The target was dCTP deaminase.

Target sequence: MILTRDVISAALKAGQIAITPFKEDALESASYNVTLHHQIRVFMEGLNELDVAIIDKDATSITSITRVVDVPAGGYYLLKPGELVLGMTEETIKLPPDIAGHLQGRSRFARVGLMVHVTASFLQPGINNRQVFEIFNASRNAIKLRPGIQIAQVIFERCEGKSEYRGVFKEQKEI

Starting minibinder sequence: MTKDEIALEVGREAARRVSERHGKRIEVEELVFDEYGNLFIYVQLYSDDDDEWNDEQADILDEYKREARAATKEALQ

A model of the two together, with the target as the first chain:
């Protein structure tokens, strides 16, 4: 079941969900608006081809085809028509074993061709990190991406059952 | 030297220091002032356990950017 504002607020007060930093004005009727971080990951030009078989085997592929742009305070990244970049939430999001999240674009940006998230929108129960997402300019206009804007939203959903996060965090926590 | 060239020089010095502290390689591509005086920093962080883009990598790059911006401000005085 999708959590409404009052249930999200109760879960935050109880420490079941954590959003850091938290902004009261980001809380909507059944979602929470997340903020664009000042680090934008941009794709390098001049690459000829990418091999999906290599990407599937080796996570280092992202660092070989991208670079990070640290956008200064008050600045913006100019997203060209047809350009895809990676963004990150300013907020860290912590979920309990029985709550999942869905990161989605906001309709006001989608209507001007700013597409947020492409395929990997699901936040697993038990996560405790910032979320990375894709930002694609499907319009014919350049778009100024400004850090600090509420670029996307998270919808929280109660799971049937409980699960623990079993990714890289579990391995790193034991080492 | 231009402002960009000065910024790149001291930004690379900051990268060496931060890289040594964390045991991770920071490669500085460019430091560029726009027409309003805002400094954009283009960098890459390499690590042995490269997963996509995690909180630790973002925090190290924030440490770097703070030192690079401070060194640039001092050098341009």
């Amino acid at each position: 079941m999708i959590l409404t504002r009052d249930v999200i607020s109760a879960a935050l007060k109880a420490g079941q969900i954590a959003i850091t930093p938290f902004k009261e004005d980001a809380l909507e009727s059944a979602s929470y608006n997340v903020t664009l971080h000042h680090q934008i990951r941009v794709f390098m030009e001049g690459l000829n081809e990418l091999d999906v078989a290599i990407i599937d085997k080796d996570a280092t592929s992202i660092t070989s085809i991208t670079r990070v742009v640290d956008v200064p305070a008050g600045g913006y990244y100019l997203l060209k028509p047809g350009e895809l970049v990676l963004g990150m939430t300013e907020e860290t999001i912590k979920l309990p074993p029985d709550i999942a999240g869905h990161l989605q674009g906001r309709s006001r940006f989608a209507r001007v061709g700013l597409m947020v998230h492409v395929t990997a929108s699901f936040l697993q129960p038990g996560i405790n990190n910032r979320q990375v997402f894709e930002i694609f300019n499907a319009s014919r206009n350049a778009i100024k991406l400004r850090p600090g804007i509420q670029i996307a939203q998270v919808i929280f959903e109660r799971c049937e059952g409980k699960s623990e996060y079993r990714g890289v965090f579990k391995e790193q926590k034991e080492i | 030297m231009t402002k960009d060239e000065i910024a790149l020089e001291v930004g690379r010095e900051a990268a060496r220091r931060v890289s040594e502290r964390h045991g991770k390689r920071i490669e500085v591509e460019e430091l560029v002032f726009d027409e309003y005086g805002n400094l954009f920093i283009y960098v890459q962080l390499y690590s042995d356990d490269d997963d996509e883009w995690n909180d630790e990598q973002a925090d190290i790059l924030d440490e770097y950017k703070r030192e690079a911006r401070a060194a640039t401000k001092e050098a341009l005085q």

All structures and effects described here were computed, so each verdict reflects a prediction rather than an assay.

The first variant carried K65A, in the binder's second helix. Lys65 had hydrogen-bonded to the target's His38 and formed a salt bridge with its Asp70. The replacement was predicted to be advantageous, and this variant became the reference, the design on which further replacements were made. Ala65 merely rested against Asp70. Lost polar bonds cannot explain a gain, though a small helix-favoring residue may have fitted more easily than a flexible lysine.

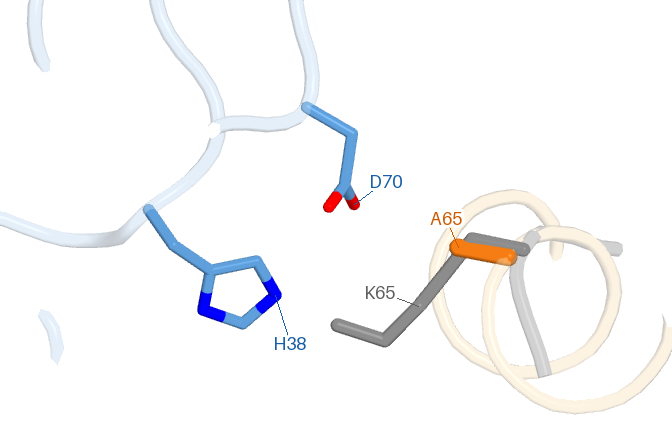
K65A beside the target's His38 and Asp70, with the old side chain gray, the new one orange and target residues blue. Dashes in these pictures mark polar contacts in a single prediction; the text counts only contacts that most of the models share.

Next came Y42D, D50N and A58L. Tyr42, on the binder's second strand, had lain against the target's Arg67 and Val69, loop residue Asp50 had hydrogen-bonded to its Thr63, and helical Ala58 had touched its Gln39 and Met88. Together they were predicted to be severely damaging. Asp42 gained a salt bridge to Arg67 and Leu58 reached the target's Arg130, but the Thr63 bond disappeared, as did the binder's Glu29 bridge to Arg67. The new contacts apparently could not offset the losses.

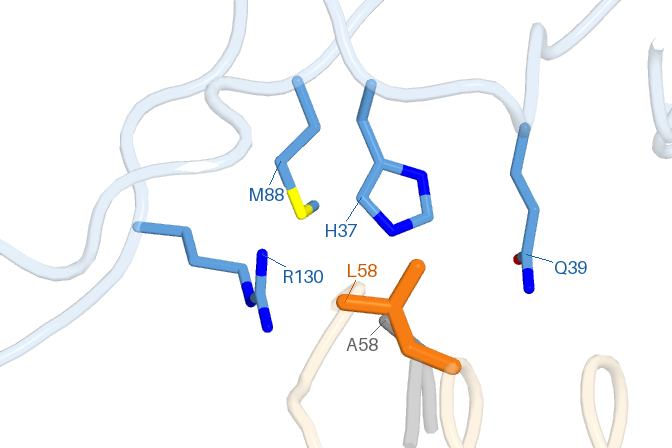
A58L with the target's Gln39, Met88 and Arg130.

E29K, Y42R and D51E were then combined. Glu29, on the first strand, had paired with the target's Arg67, Tyr42 had covered Arg67 and Val69, and Asp51, in the loop, had grazed the target's Ala59 and Thr60. The prediction was strongly damaging. Glu51 settled against Ala59, but Lys29 lost the salt bridge and Arg42 retained only Val69. Two added positive charges near Arg67 probably brought repulsion.

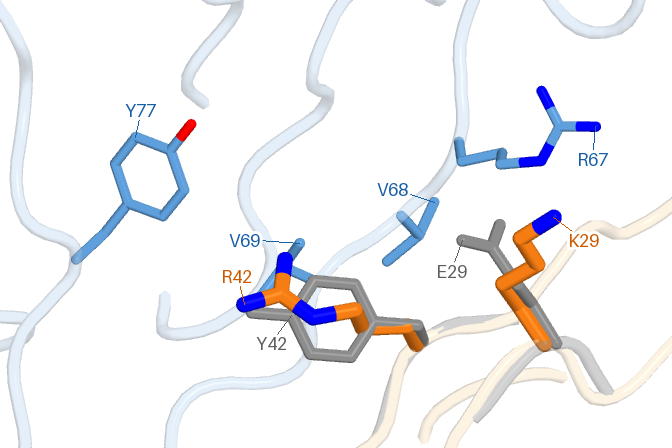
Y42R and E29K near the target's Arg67 and Val69.

Another variant joined E29D, F40Y and D51L. Glu29 had bridged to the target's Arg67, Phe40 on the second strand had nestled against its Val71, Pro72 and Tyr76, and Asp51 had made little contact. Predicted to be advantageous, this set was carried forward as the new reference. Asp29 kept the bridge, Tyr40 hydrogen-bonded to the Tyr76 backbone, and Leu51 packed against the target's Asp58 and Ser61. The binder's Glu27 and Tyr46 also engaged Arg67. The added bonds and the removal of an acid near Asp58 may have helped, but no single replacement could be credited.

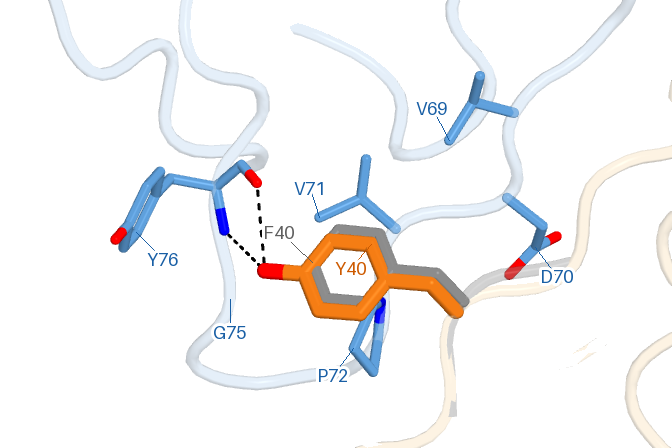
F40Y among the target's Val71, Pro72 and Tyr76.

N54Y altered a loop residue that had only brushed the target's Met88. It was predicted to be damaging. Tyr54 packed against Met88 and the target's Val132, but the binder's Asp50 lost its hydrogen bonds to the target's Ile62 and Thr63. The bulky ring may have displaced the loop.

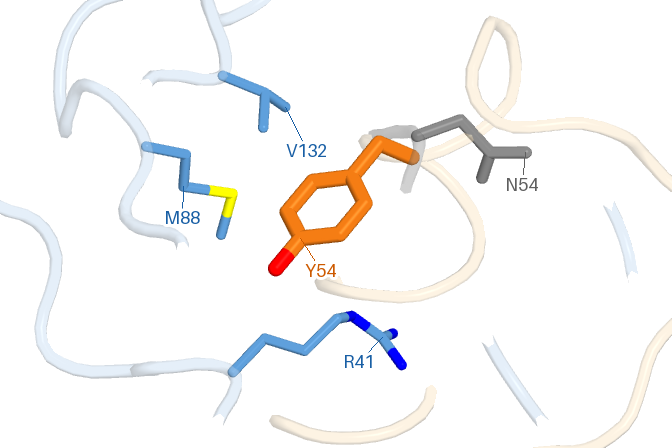
N54Y beside the target's Met88 and Val132.

In the variant with E27D, Q57N and A58Q, the original residues had bridged to the target's Arg67, hydrogen-bonded to its Arg41 and touched its Gln39 and Met88, respectively. A heavily damaging effect was predicted. Gln58 still met Gln39 and Met88, whereas Asp27 and Asn57 had no lasting partner. Each was one carbon shorter than before, so reach may have mattered as much as chemistry.

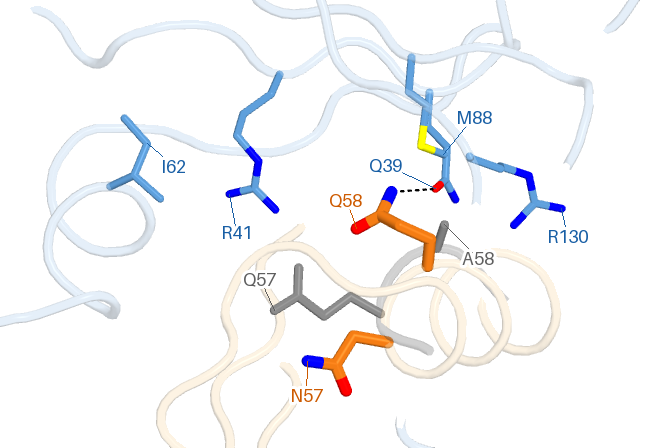
A58Q and Q57N near the target's Gln39, Arg41 and Met88.

I41R, Q44R and D55E followed. On the second strand, Ile41 had paired backbones with the target's Asp70, and Gln44 had hydrogen-bonded to its Arg41, Thr63 and Thr66. Helical Asp55 had lain against the target's Asn129 and Arg130. The combination was predicted to be highly damaging. Glu55 formed a salt bridge with Arg130, but the backbone pairing at position 41 and all the bonds at position 44 vanished. The arginines probably disturbed the strand's fit.

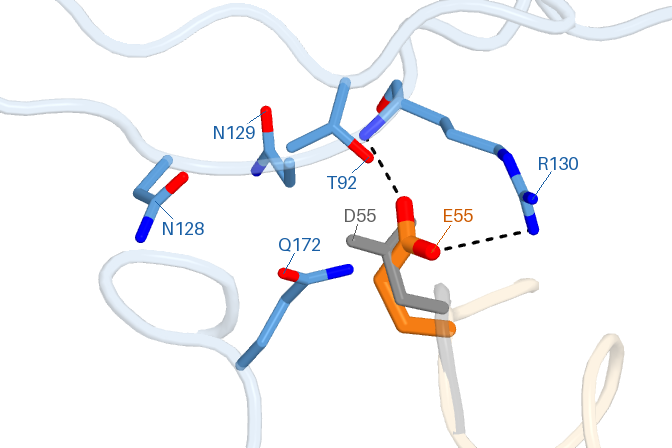
D55E beside the target's Asn129 and Arg130.

L39N, Y42E and L51S were introduced together. Leu39, on the second strand, had skimmed the target's Asp70 and Pro72, Tyr42 had covered its Val69, and Leu51 had leaned on its Asp58 and Ser61. This variant was predicted to be profoundly damaging. It could not be placed reliably on the target, leaving no contacts to interpret. Losing so much hydrophobic surface might have undermined the fold or the interface.

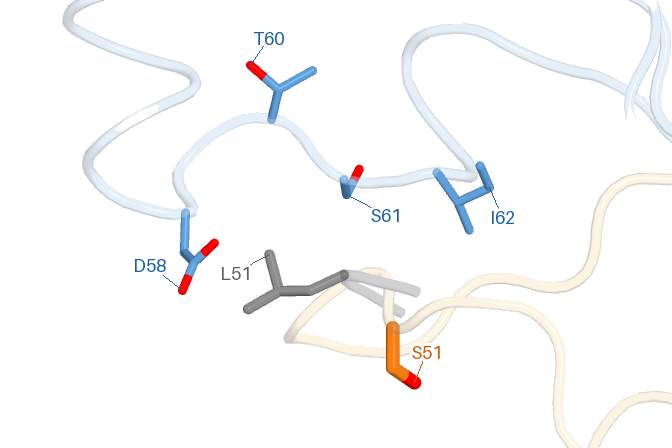
L51S, laid onto the reference's pose, near the target's Asp58 and Ser61.

E52I changed a loop residue that had scarcely met the target's Ile62. The replacement was predicted to be tolerated, leaving the reference in place. Ile52 found the target's Phe169, but this hydrophobic contact seemed too peripheral to matter.

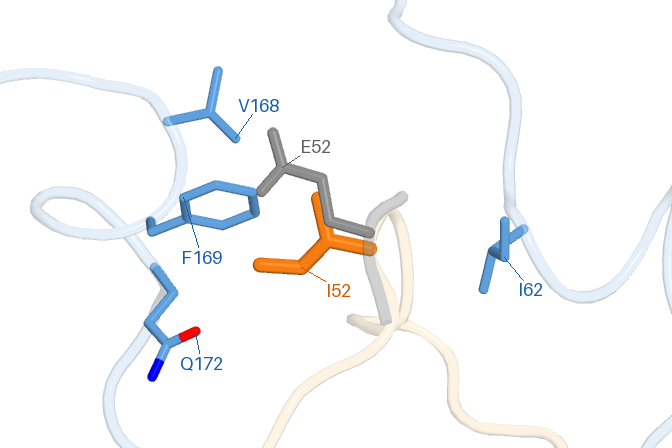
E52I with the target's Ile62 and Phe169.

E52H put histidine in place of the same glutamate near the target's Ile62. It was predicted to be tolerated, with no clear change. His52 only grazed the target's Asp58 and Ile62. With acidic, aliphatic and aromatic residues faring alike, this position appeared permissive.

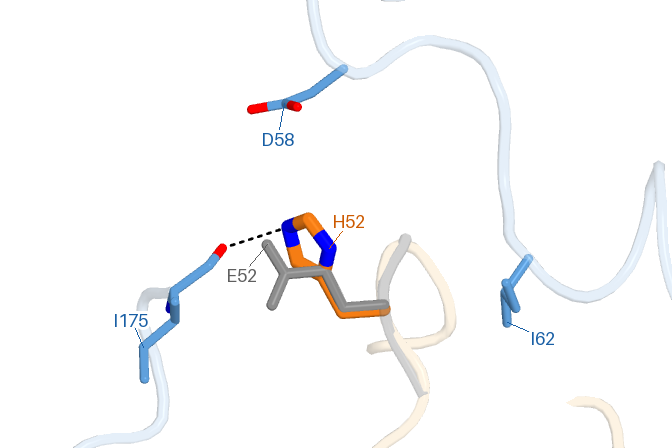
E52H near the target's Asp58 and Ile62.

Y40L removed the ring that had lain on the target's Val71 and Pro72, along with its hydrogen bond to the Tyr76 backbone. Here the prediction was damaging. Leu40 held only Pro72, although the binder's Tyr36 and Asn38 picked up contacts nearby. Branched leucine may have lacked the reach to cover this patch.

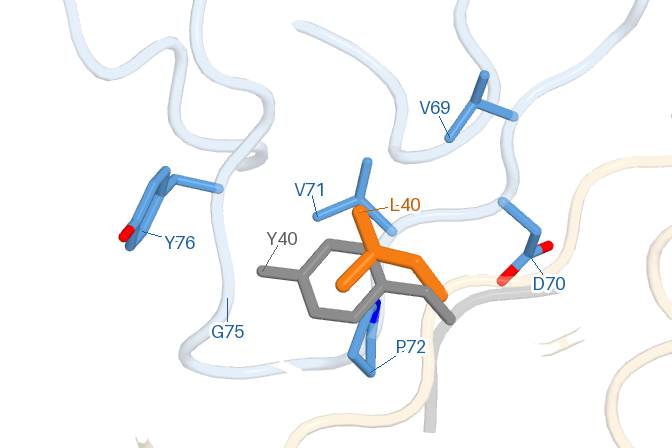
Y40L with the target's Val71, Pro72 and Tyr76.

Y42F, L45T and R69H formed the next set. Tyr42 had rested on the target's Val69, and Leu45, further along the strand, had barely met its Thr63. Arg69, in the second helix, had bonded to the target's Asp70 and packed against its Pro72. The trio was predicted to be very damaging. Phe42 kept Val69 and Thr45 gained a backbone bond to Thr63, but His69 hardly reached Asp70, and the binder's Gln44 lost its bond to the target's Arg41. Losing the arginine's grip was a plausible contributor.

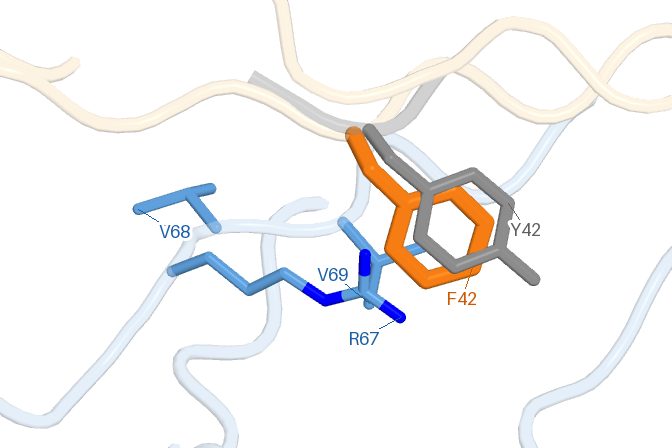
Y42F beside the target's Arg67 and Val69.

Y40M again replaced the tyrosine that contacted the target's Val71, Pro72 and Tyr76. Methionine was predicted to be tolerated, and the reference stood. Met40 preserved the packing on both Val71 and Pro72, while the binder's Glu35 formed a hydrogen bond to Tyr76. The contrast with leucine suggested that covering both residues mattered more than having a ring.

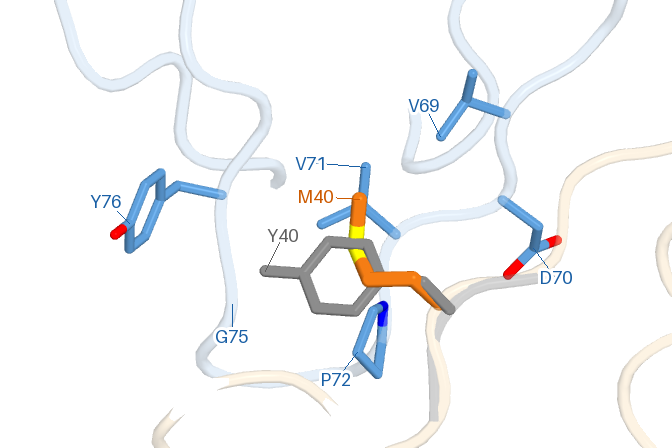
Y40M with the target's Val71, Pro72 and Tyr76.

L39M exchanged a strand residue lying only loosely near the target's Asp70 and Pro72. It was predicted to be tolerated and was not retained. Met39 was equally distant, so one hydrophobic side chain presumably served as well as the other.

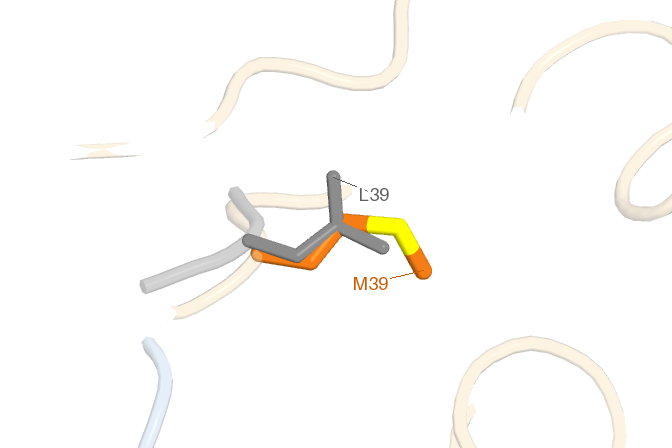
L39M, with no target residue close enough to be drawn.

A further variant carried E27H, Q44M and R69K. Glu27 had paired with the target's Arg67, Gln44 had bonded to its Arg41, Thr63 and Thr66, and Arg69 had held its Asp70 and Pro72. These replacements were predicted to be damaging. His27 had no stable partner, the new methionine packed against the target's Met44 and Arg67 without hydrogen bonding, and Lys69 kept only the salt bridge. Nonpolar packing seemed a poor substitute for the lost polar bonds.

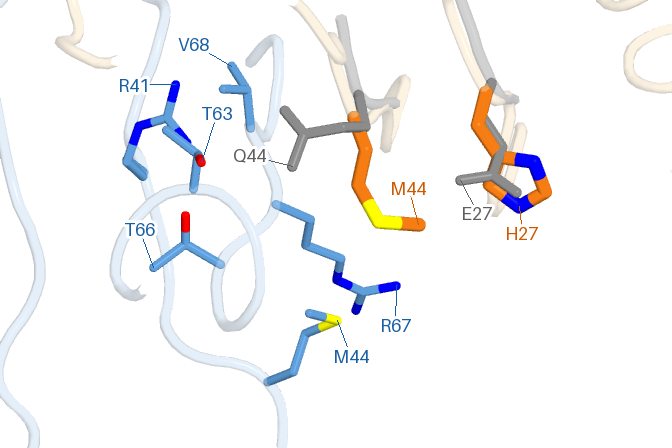
Q44M and E27H near the target's Arg41, Met44, Thr63 and Arg67.

Q44S, D55T and Q57V shortened or reshaped residues that had hydrogen-bonded to the target: Gln44 to Arg41, Thr63 and Thr66, Asp55 to the Arg130 backbone, and Gln57 to Arg41. The outcome was predicted to be damaging. All those bonds disappeared, and only Thr55 stayed in close contact, with the target's Asn129. Serine was probably too short, and valine's side chain could not hydrogen-bond.

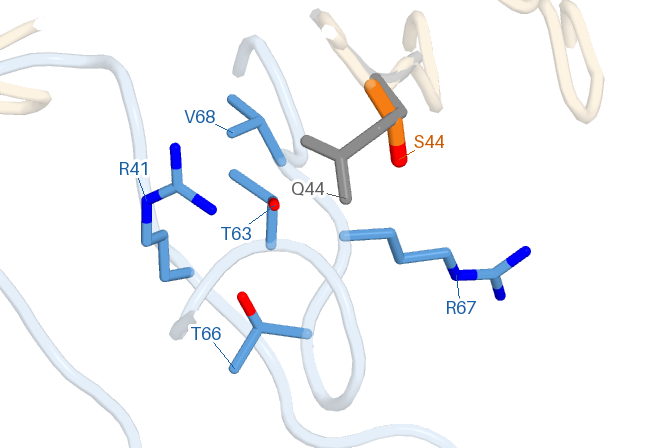
Q44S with the target's Arg41, Thr63 and Thr66.

L45Q made a strand position polar where leucine had only glanced against the target's Thr63. It was predicted to be damaging. Gln45 touched just as lightly, so its own contacts offered no explanation. However, the binder's Val43 lost its packing on the target's Val68, and Gln44 its bond to the target's Arg41, hinting that leucine had supported the strand.

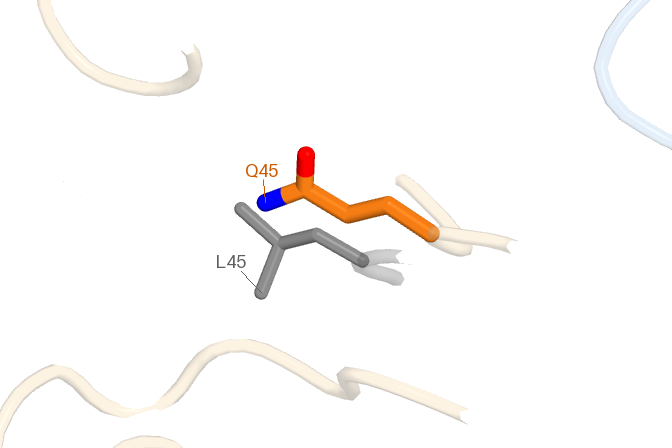
L45Q, with no target residue near enough to be shown.

Y46L replaced a second-strand tyrosine that had packed on the target's Thr63 and hydrogen-bonded to its Arg67. A damaging effect was predicted. Leu46 made no persistent contact, and the binder's Glu27, Val43 and Gln44 each lost an interaction. The ring's reach and hydroxyl had probably steadied this region.

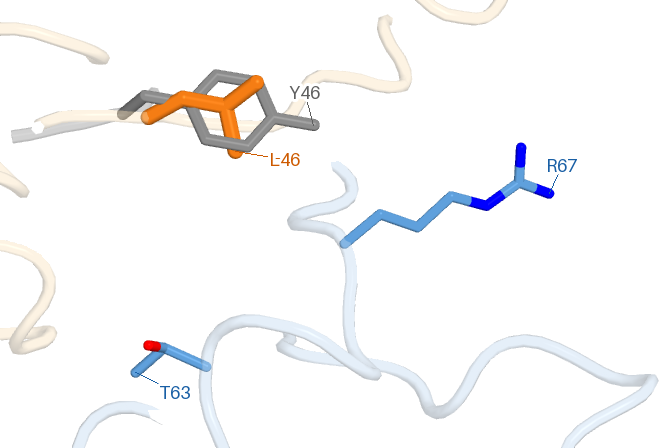
Y46L beside the target's Thr63 and Arg67.

The best design overall carried E29D, F40Y, D51L and K65A. It was predicted to be strongly advantageous relative to the start, with a confidently modelled interface.

Final sequence: MTKDEIALEVGREAARRVSERHGKRIEVDELVFDEYGNLYIYVQLYSDDDLEWNDEQADILDEYAREARAATKEALQ

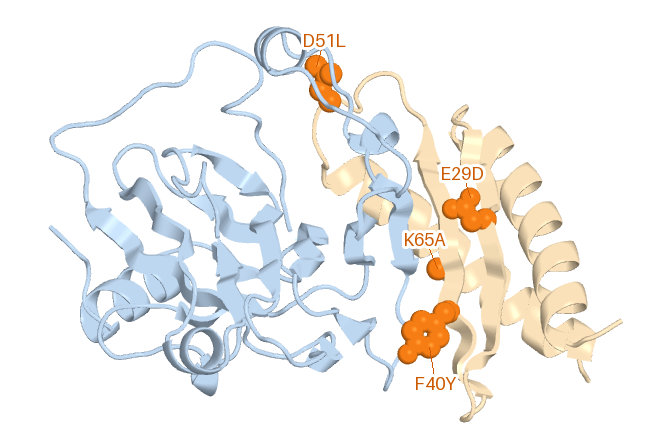
The final complex, with the target pale blue, the binder pale orange and the replaced side chains as orange spheres.

The predictions favored a binder strand whose Ile41 and Val43 paired backbones with the target's Val68 to Asp70 stretch. Along it, they favored tyrosine or methionine at position 40 to cover the target's Val71 and Pro72, and retention of Tyr42, Leu45, Tyr46 and the hydrogen-bonding Gln44. Acids at binder positions 27 and 29 complemented the target's Arg67, while the binder's Arg69 held the target's Asp70, beside a small residue at position 65.

In the binder's loop and helix, Asp50 bonded to the target's Thr63, Leu51 lay on its Asp58 and Ser61, Gln57 reached its Arg41, and Asp55 and Asp59 faced its Arg130. The binder's Trp53 packed broadly around the target's Leu86, Met88 and Val132, though it was never varied. Position 52 was permissive.

The predictions disfavored a bulky ring at position 54, leucine at 40 or 46, and glutamine at 45. Less certainly, because the replacements came in groups, they disfavored positive charge near the target's Arg67, enlarging Ala58 and shortening side chains that reached polar partners. New contacts often failed to pay when established ones were lost.